# Designing a minibinder against a DUF4258 protein

Our target was a bacterial DUF4258 domain-containing protein.

Here is its sequence: MLKIAWIHSCVRKSKYYFSKHADQERQNDELIFEEVEEALLSARIIEHYKDTGRGESCLTVGFTNSGKPIHMVCGKRGSWLAVVTVYIPRPPKFKTIYERGKK

And here is the starting minibinder: SEERDRELSRELLALLTPEQAEVMRRVLEEAKEMGMSFPNLRNFVADAAEEAEDPREKRILEAIARVTEELLRAAAQ

Modelled complex:
């Protein structure tokens, strides 16, 4: 099971990367790399996902220094942290930044 | 996108010496298998340089990391 301390360690060591999908999502939301890094360093894990063929992953929530909430799906590839999805949590999918909405 | 990453990879290889390009092609194959986006390549190459056992390969990878960083800066404009 992924641990938040390991995630923070990877970010501090610059041992993380964005998947092509996550990089496109970051750009679509006009988030710069530094903003996502800020969010990763302050992140908490809010959901864990079992390995379905690409390794286990987790949903995290963190905040930019300006206070913007960001959701990041994080996995492990070798010794690297893979950020596989990045988005700004929005209704109706998320009722709050910590809770999924009904449908 | 895959098209943009392919374009940037081609541009990166064109900036390298033949020896550097040969080494970088292997690094790019590994990064592709990992699904890594192009902007993270500088750190990936730097980590590979840190882990390299052969001093000559290590210096080649360090040089590649510098070229990759310069390309990423230029592409951000």
């Amino acid at each position: 099971m992924l641990k938040i301390a390991w995630i923070h360690s990877c970010v501090r060591k610059s041992k993380y990367y964005f998947s092509k999908h996550a990089d496109q999502e970051r750009q679509n939301d006009e988030l710069i790399f530094e903003e996502v890094e800020e969010a990763l360093l302050s992140a908490r894990i809010i959901e864990h996902y079992k390995d379905t063929g690409r390794g286990e992953s987790c949903l995290t929530v963190g905040f930019t220094n300006s206070g913007k909430p960001i959701h990041m799906v994080c996995g492990k590839r070798g010794s690297w942290l893979a950020v596989v999805t990045v988005y700004i949590p929005r209704p109706p999918k998320f009722k709050t930044i910590y809770e999924r909405g009904k449908k | 996108s895959e098209e943009r990453d392919r374009e940037l990879s081609r541009e990166l290889l064109a900036l390298l010496t033949p020896e550097q390009a040969e080494v970088m092609r292997r690094v790019l194959e590994e990064a592709k298998e990992m699904g890594m986006s192009f902007p993270n390549l500088r750190n990936f190459v730097a980590d590979a340089a840190e882990e390299a056992e052969d001093p000559r390969e290590k210096r080649i990878l360090e040089a590649i990391a510098r070229v990759t960083e310069e390309l990423l800066r230029a592409a951000a404009q």

Every structure and outcome here came from computational prediction rather than measurement, so real binding may differ.

## The binder's loop and the target's Lys20 and Lys15

Let's begin in the loop between the binder's second and third helices, with Gly35 to Asp. I can't tell you what the glycine touched, because the starting design could not be placed reliably on the target. Relative to that design, this mutant was predicted to bind far better.

Asp35 lay against the target's Lys20, and their backbones shared a hydrogen bond. Glycine leaves a loop very flexible, so aspartate may have steadied it while giving the lysine a side chain to rest on. Opposite charges may also have helped, although no salt bridge appeared. With Asp35 carried forward, this became the parent sequence, by which I mean the best design so far, on which the next mutant was built.

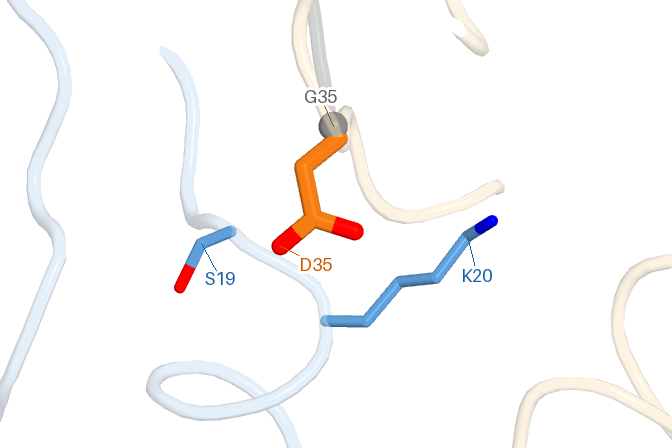
Gly35 to Asp, with the old residue in gray, the new side chain in orange and the target's Ser19 and Lys20 in blue. In every panel, a dashed line is a polar contact in that particular model; the text goes by what most predictions agree on, which may be fewer bonds.

Next came Glu51 to Asn, in the binder's third helix, where the glutamate formed a salt bridge with the target's Lys15. The predicted affinity, set against the parent sequence, came out about even. The shorter, neutral asparagine only grazed Lys15, which suggests that this salt bridge was worth little, as is often true of charge pairs exposed to water. Glu51 stayed.

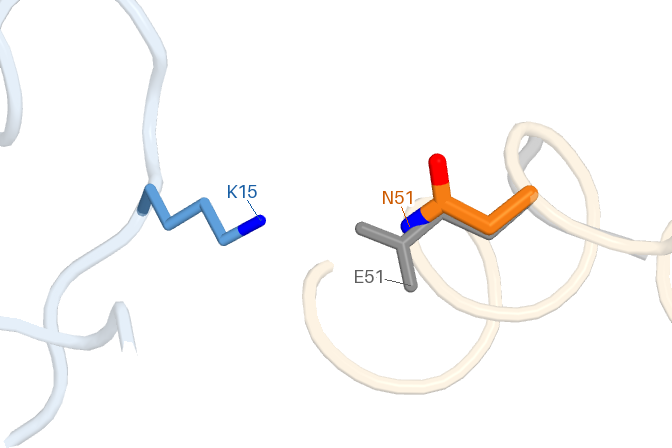
Glu51 to Asn, beside the target's Lys15.

Back in the loop, the next replacement was Ser37 to Ala. The serine hydrogen-bonded to the backbone of the target's Phe18 through both its own backbone and its hydroxyl, and it rested against the target's Lys20 and Asp23. In the prediction, this mutant engaged the target much more strongly than the parent sequence did.

Alanine kept the bond between the backbones and the contact with Asp23, and it now leaned on Phe18 instead of Lys20. Why would giving up a hydrogen bond help? A hydroxyl must shed water to enter an interface, and perhaps its bond here never repaid that cost, whereas a methyl group sat comfortably by the phenylalanine. The parent sequence now carried both Asp35 and Ala37.

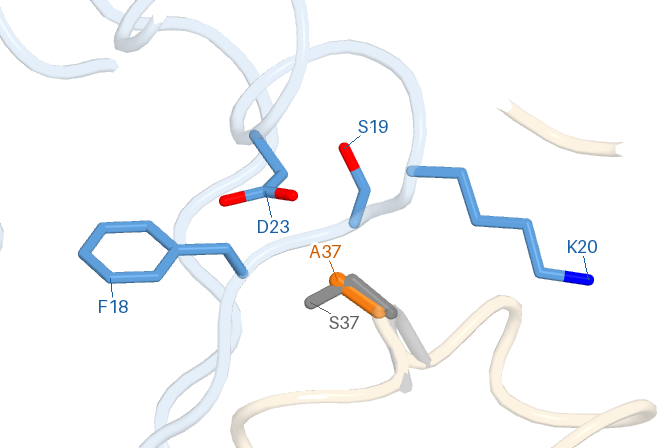
Ser37 to Ala, with the target's Phe18, Ser19, Lys20 and Asp23.

## Along the binder's second and fourth helices

That brings us to Lys32 to Asp, in the second helix, where the lysine had no lasting contact with the target. Carrying this replacement, the binder was expected to bind much like the parent sequence. Asp32 did form a salt bridge with the target's Lys20, but the attraction may have been offset by the cost of ordering and partly dehydrating the charged side chains. The replacement was not kept.

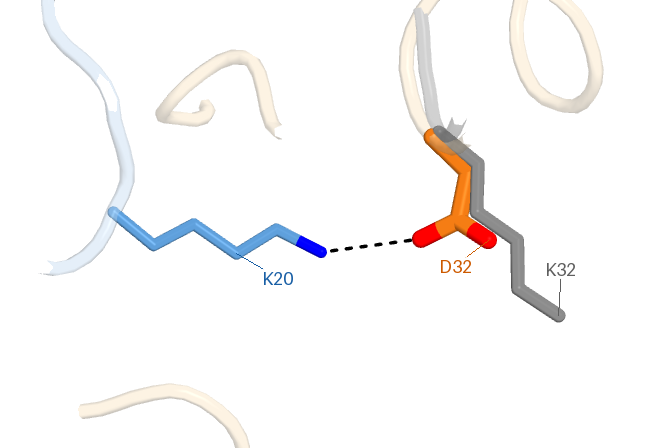
Lys32 to Asp, beside the target's Lys20.

About a turn earlier in that helix, Glu29 to Arg reversed the charge of a residue with no regular partner on the target. This one was flagged in the prediction as probably indistinguishable from the parent sequence. Arginine found no partner either, which is presumably why the sign of the charge mattered so little, and Glu29 remained.

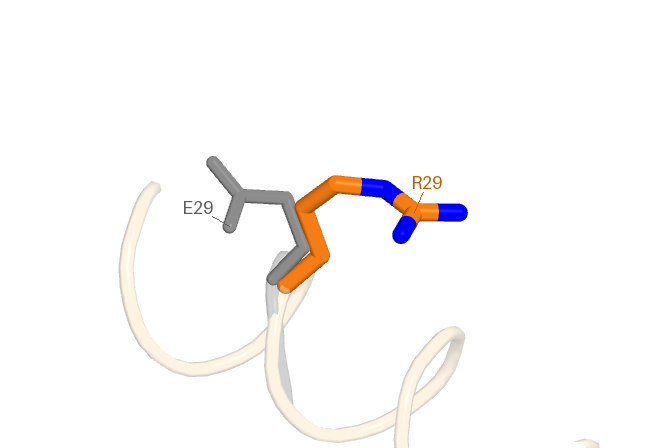
Glu29 to Arg, with no target residue near enough to draw.

Over in the fourth helix, Ala65 to Val enlarged a side chain that did not consistently touch the target. Relative to the parent sequence, the mutant was predicted to bind about the same. Valine also stayed clear of the target, and the binder apparently absorbed the extra bulk without disturbing its binding face. The alanine was retained.

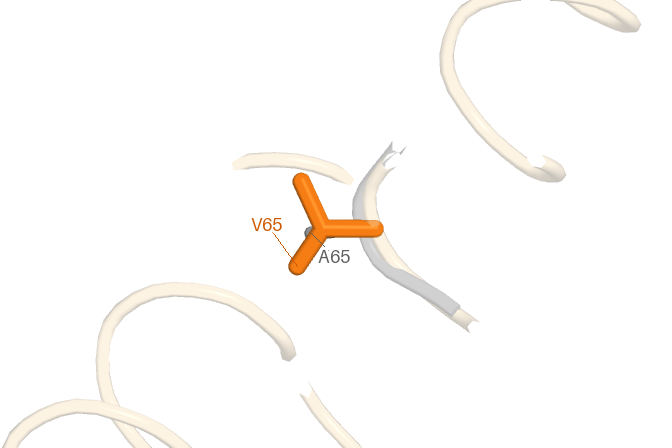
Ala65 to Val, with no target residue close enough to appear.

In the same helix, Arg59 to Glu swapped positive for negative where the arginine had no settled contact with the target. The computed affinity came out roughly level with that of the parent sequence. Glutamate made no such contact either, so the position was probably too remote for its charge to count, and Arg59 stayed.

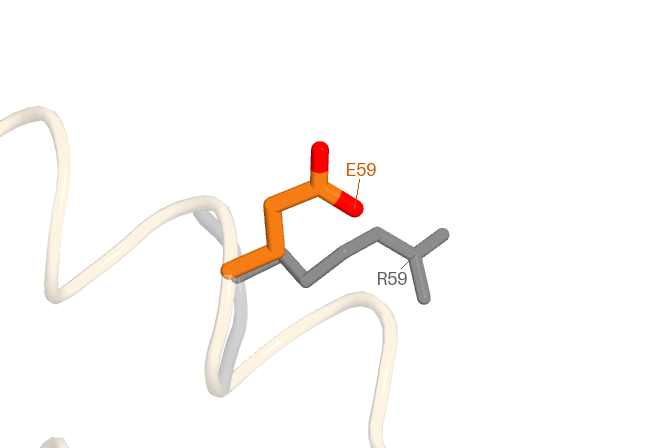
Arg59 to Glu, with no target residue within drawing distance.

Arg66 to Glu made the same swap two turns further along, again at an arginine without a stable target partner. As modelled, this mutant engaged the target about as strongly as the parent sequence did, and it was set aside. Glu66 likewise stood apart from the target. Taken together, the fourth-helix mutants suggest that these positions had little say in recognition.

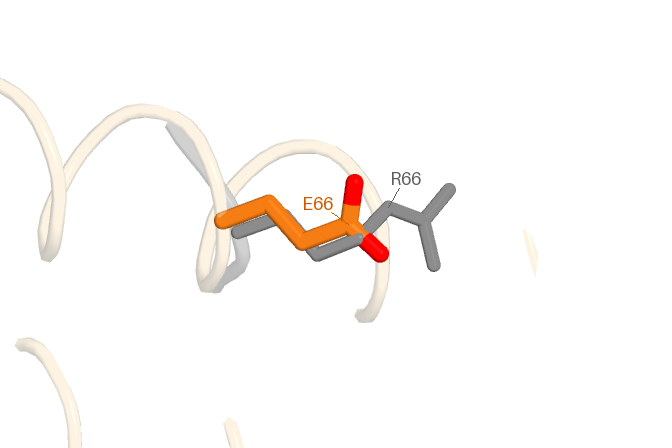
Arg66 to Glu, with no target residue near enough to show.

## Around the target's Phe33, Tyr17 and Phe18

Now let's move to the start of the binder's third helix, and Pro39 to Tyr. The proline sat against the target's Phe33. Carrying tyrosine, the design was predicted to be a far weaker binder than the parent sequence.

Tyr39 still lay against Phe33, so the contacts alone don't explain the drop. Proline is compact, restricts the backbone and often suits the first turn of a helix, and a large, mobile aromatic side chain may have been a poor substitute. Pro39 was kept.

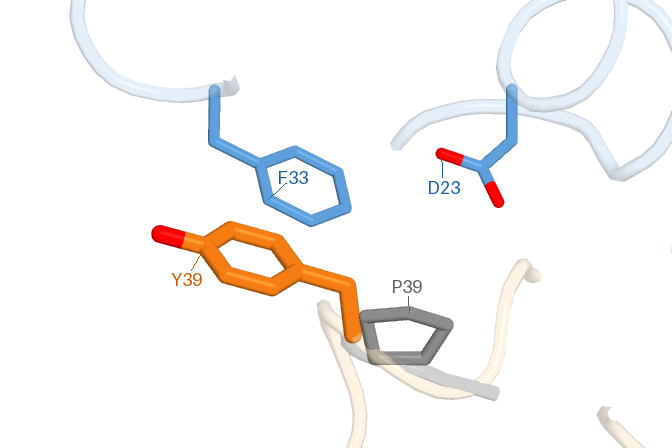
Pro39 to Tyr, with the target's Asp23 and Phe33.

Next door, Asn40 to Gly removed a side chain that rested on the target's Tyr17 and hydrogen-bonded to the backbone of its Phe18. The prediction flagged this mutant as probably neither tighter nor looser than the parent sequence.

Glycine only brushed Tyr17, but its neighbors adjusted. The binder's Asn43 came up against the target's Ser14 and bonded to its backbone, while Ala37 shifted its packing from the target's Phe18 to Lys20. Those new contacts may have made up for the loss. With no net gain, Asn40 stayed.

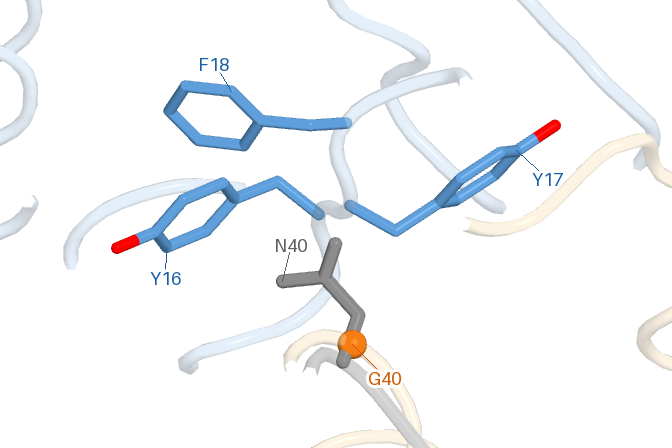
Asn40 to Gly, with the target's Tyr16, Tyr17 and Phe18.

Then came Pro39 to Gln, another replacement of the proline that met the target's Phe33. Relative to the parent sequence, this mutant was predicted to bind worse. Glutamine kept the Phe33 contact and even added a hydrogen bond to the target's Arg26. Since both an aromatic and a polar replacement reached Phe33 and still fell behind, I would infer that proline's own shape and rigidity mattered. The proline again remained.

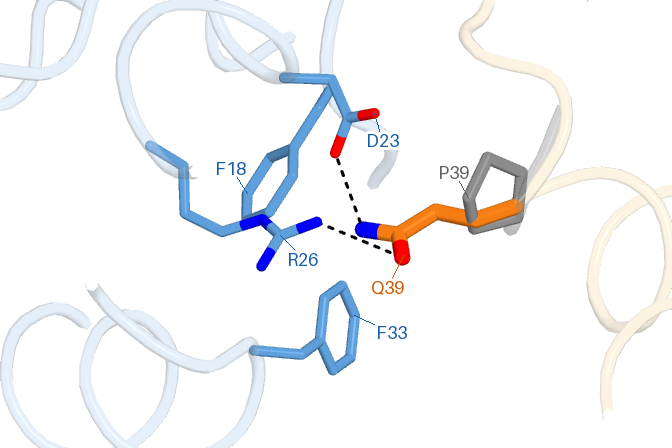
Pro39 to Gln, with the target's Phe18, Asp23, Arg26 and Phe33.

## The loop beside the target's Phe18 and Lys20

We return to the loop for Ala37 to Val. The alanine paired its backbone with the target's Phe18 and nestled against that residue and Asp23. Set against the parent sequence, the modelled affinity came out about even.

Valine preserved those contacts and also reached the target's Lys20, while the side chain of the binder's Asp35 gained a hydrogen bond to that lysine's backbone. So there seemed to be room for a slightly larger nonpolar group, though no clear reward for it. Ala37 was retained.

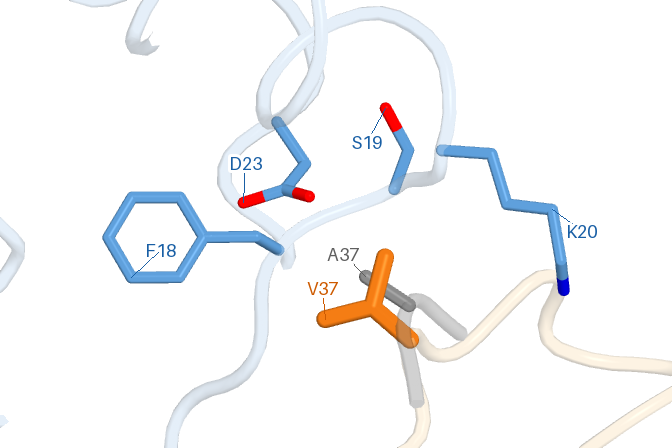
Ala37 to Val, with the target's Phe18, Ser19, Lys20 and Asp23.

Asp35 to Gly restored the original residue, this time with Ala37 present. The aspartate had been resting on the target's Lys20, with a hydrogen bond joining their backbones. This mutant was computed to engage the target far less strongly than the parent sequence did.

Glycine still made the backbone bond but no longer packed against Lys20, and a new contact between the binder's Asn43 and the target's Trp80 did not compensate. Evidently the backbone bond was not the whole story. The aspartate's packing, its charge or its restraint of the loop probably contributed, and Asp35 stayed.

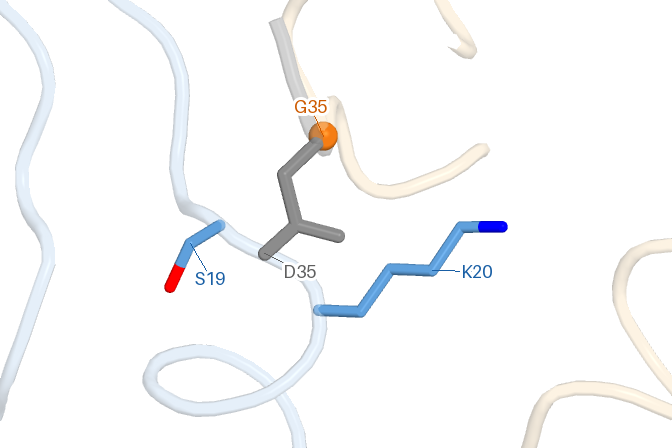
Asp35 to Gly, with the target's Ser19 and Lys20.

## The target's Tyr17, Trp80 and their neighbors

At the end of the binder's second helix, we have Met34 to Ser. The methionine lay across the target's Tyr17, Arg77 and Trp80, and its backbone hydrogen-bonded to Tyr17. Carrying serine, the design was expected to be a much weaker binder than the parent sequence.

I have no new contacts to describe, because the prediction no longer settled on a trustworthy arrangement. Methionine's long, pliable, nonpolar side chain can mold itself to aromatic rings, and a short, polar serine probably could not fill that space. Met34 was kept.

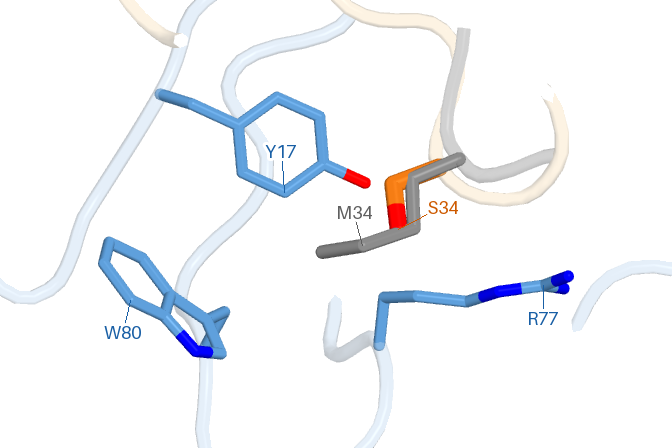
Met34 to Ser, laid onto the parent sequence's pose, with the target's Tyr17, Arg77 and Trp80.

In the loop, Met36 to Trp replaced another methionine that leaned on the target's Tyr17. This one was flagged in the prediction as far looser than the parent sequence.

Tryptophan made only glancing contact with the target's Tyr17, Phe18 and Lys20. Meanwhile, the binder's Met34 lost its backbone bond to Tyr17, and Ala37 lost its packing against Phe18. The binder's Asn40 did settle against Phe18, and Asn43 reached the target's Ser14 and the backbone of Tyr16, but these gains fell short. The bulky, rigid ring probably pushed the loop out of its close fit, and Met36 remained.

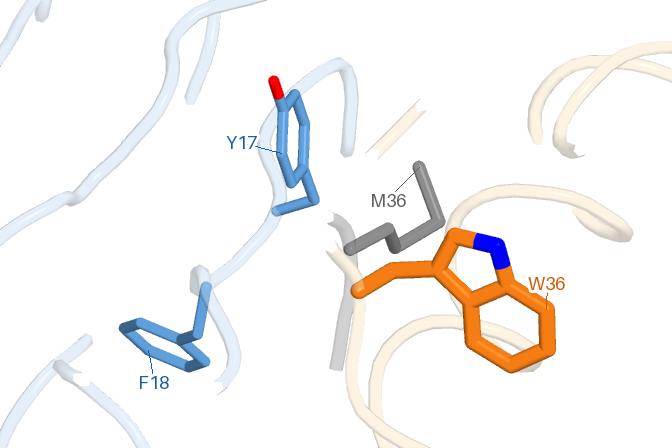
Met36 to Trp, with the target's Tyr17 and Phe18.

In the third helix, Phe44 to Val shortened a side chain that sat against the target's Trp80. Relative to the parent sequence, the mutant was predicted to bind far worse.

Valine still met Trp80, and the binder's Asn43 gained contacts with the target's Ser14, Trp80 and Tyr16 backbone, so the contacts offer no obvious explanation. Perhaps a small, branched side chain could not match a broad aromatic surface against tryptophan, or perhaps it supported the binder's helix less well. Phe44 stayed.

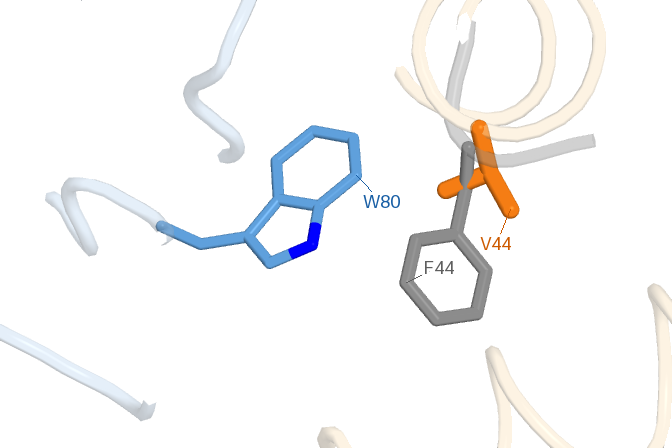
Phe44 to Val, beside the target's Trp80.

Now consider Ala37 to Gln, at the loop alanine that touched the target's Phe18 and Asp23 and bonded to the Phe18 backbone. The predicted affinity came out far behind that of the parent sequence.

Gln37 lost those contacts and rested only on the target's Lys20. The disturbance also spread: the binder's Asp35 let go of Lys20 and Pro39 left the target's Phe33, although Met36 reached the target's Trp80. Glutamine was probably too long and polar for a site that took alanine and valine better than serine. The replacement was dropped.

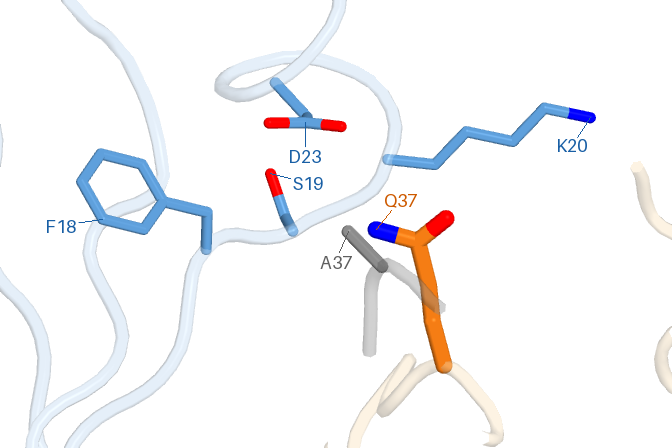
Ala37 to Gln, with the target's Phe18, Ser19, Lys20 and Asp23.

## The interface as a whole

The best design overall carried Gly35 to Asp and Ser37 to Ala. It was predicted to bind far better than the starting design, with a confidently modelled interface.

Here is its sequence: SEERDRELSRELLALLTPEQAEVMRRVLEEAKEMDMAFPNLRNFVADAAEEAEDPREKRILEAIARVTEELLRAAAQ

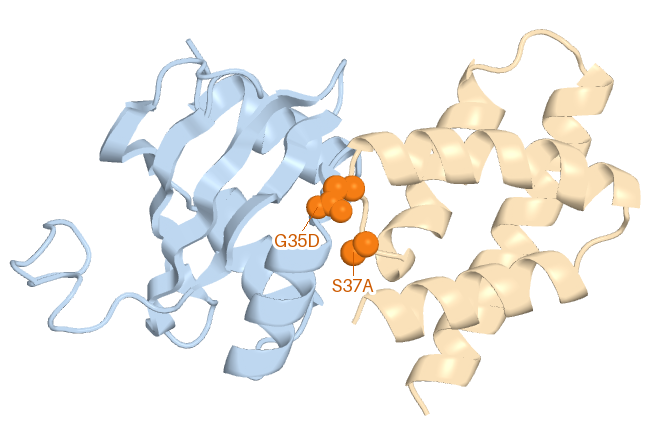
The final complex, with the target in pale blue, the binder in pale orange and the side chains that differ from the start as orange spheres.

So what did this target want from a binder? The predictions favored a loop lying backbone to backbone with the target's Phe18 and Lys20. Within that loop, they preferred aspartate over glycine at position 35 and a small nonpolar side chain, alanine or valine, at position 37.

Around those bonds, they favored well-fitted nonpolar side chains on the target's aromatic residues: the binder's Met34 on Tyr17 and Trp80, Met36 on Tyr17, Pro39 on Phe33 and Phe44 on Trp80. The binder's Asn40 and Glu51 also made contact, but each tolerated the replacement tried. Its Asp47 formed a salt bridge with the target's Lys15 and touched Trp80, and its Glu33 backbone bonded to the target's Arg77, though neither binder position was varied.

The predictions argued against shrinking Met34 or Phe44, putting a bulky ring at position 36, giving up Pro39, or placing a polar side chain at position 37. They showed no clear benefit from an extra salt bridge at the edge or from charge reversals away from the target. Above all, they favored a closely fitting loop, supported by side chains of suitable size and shape.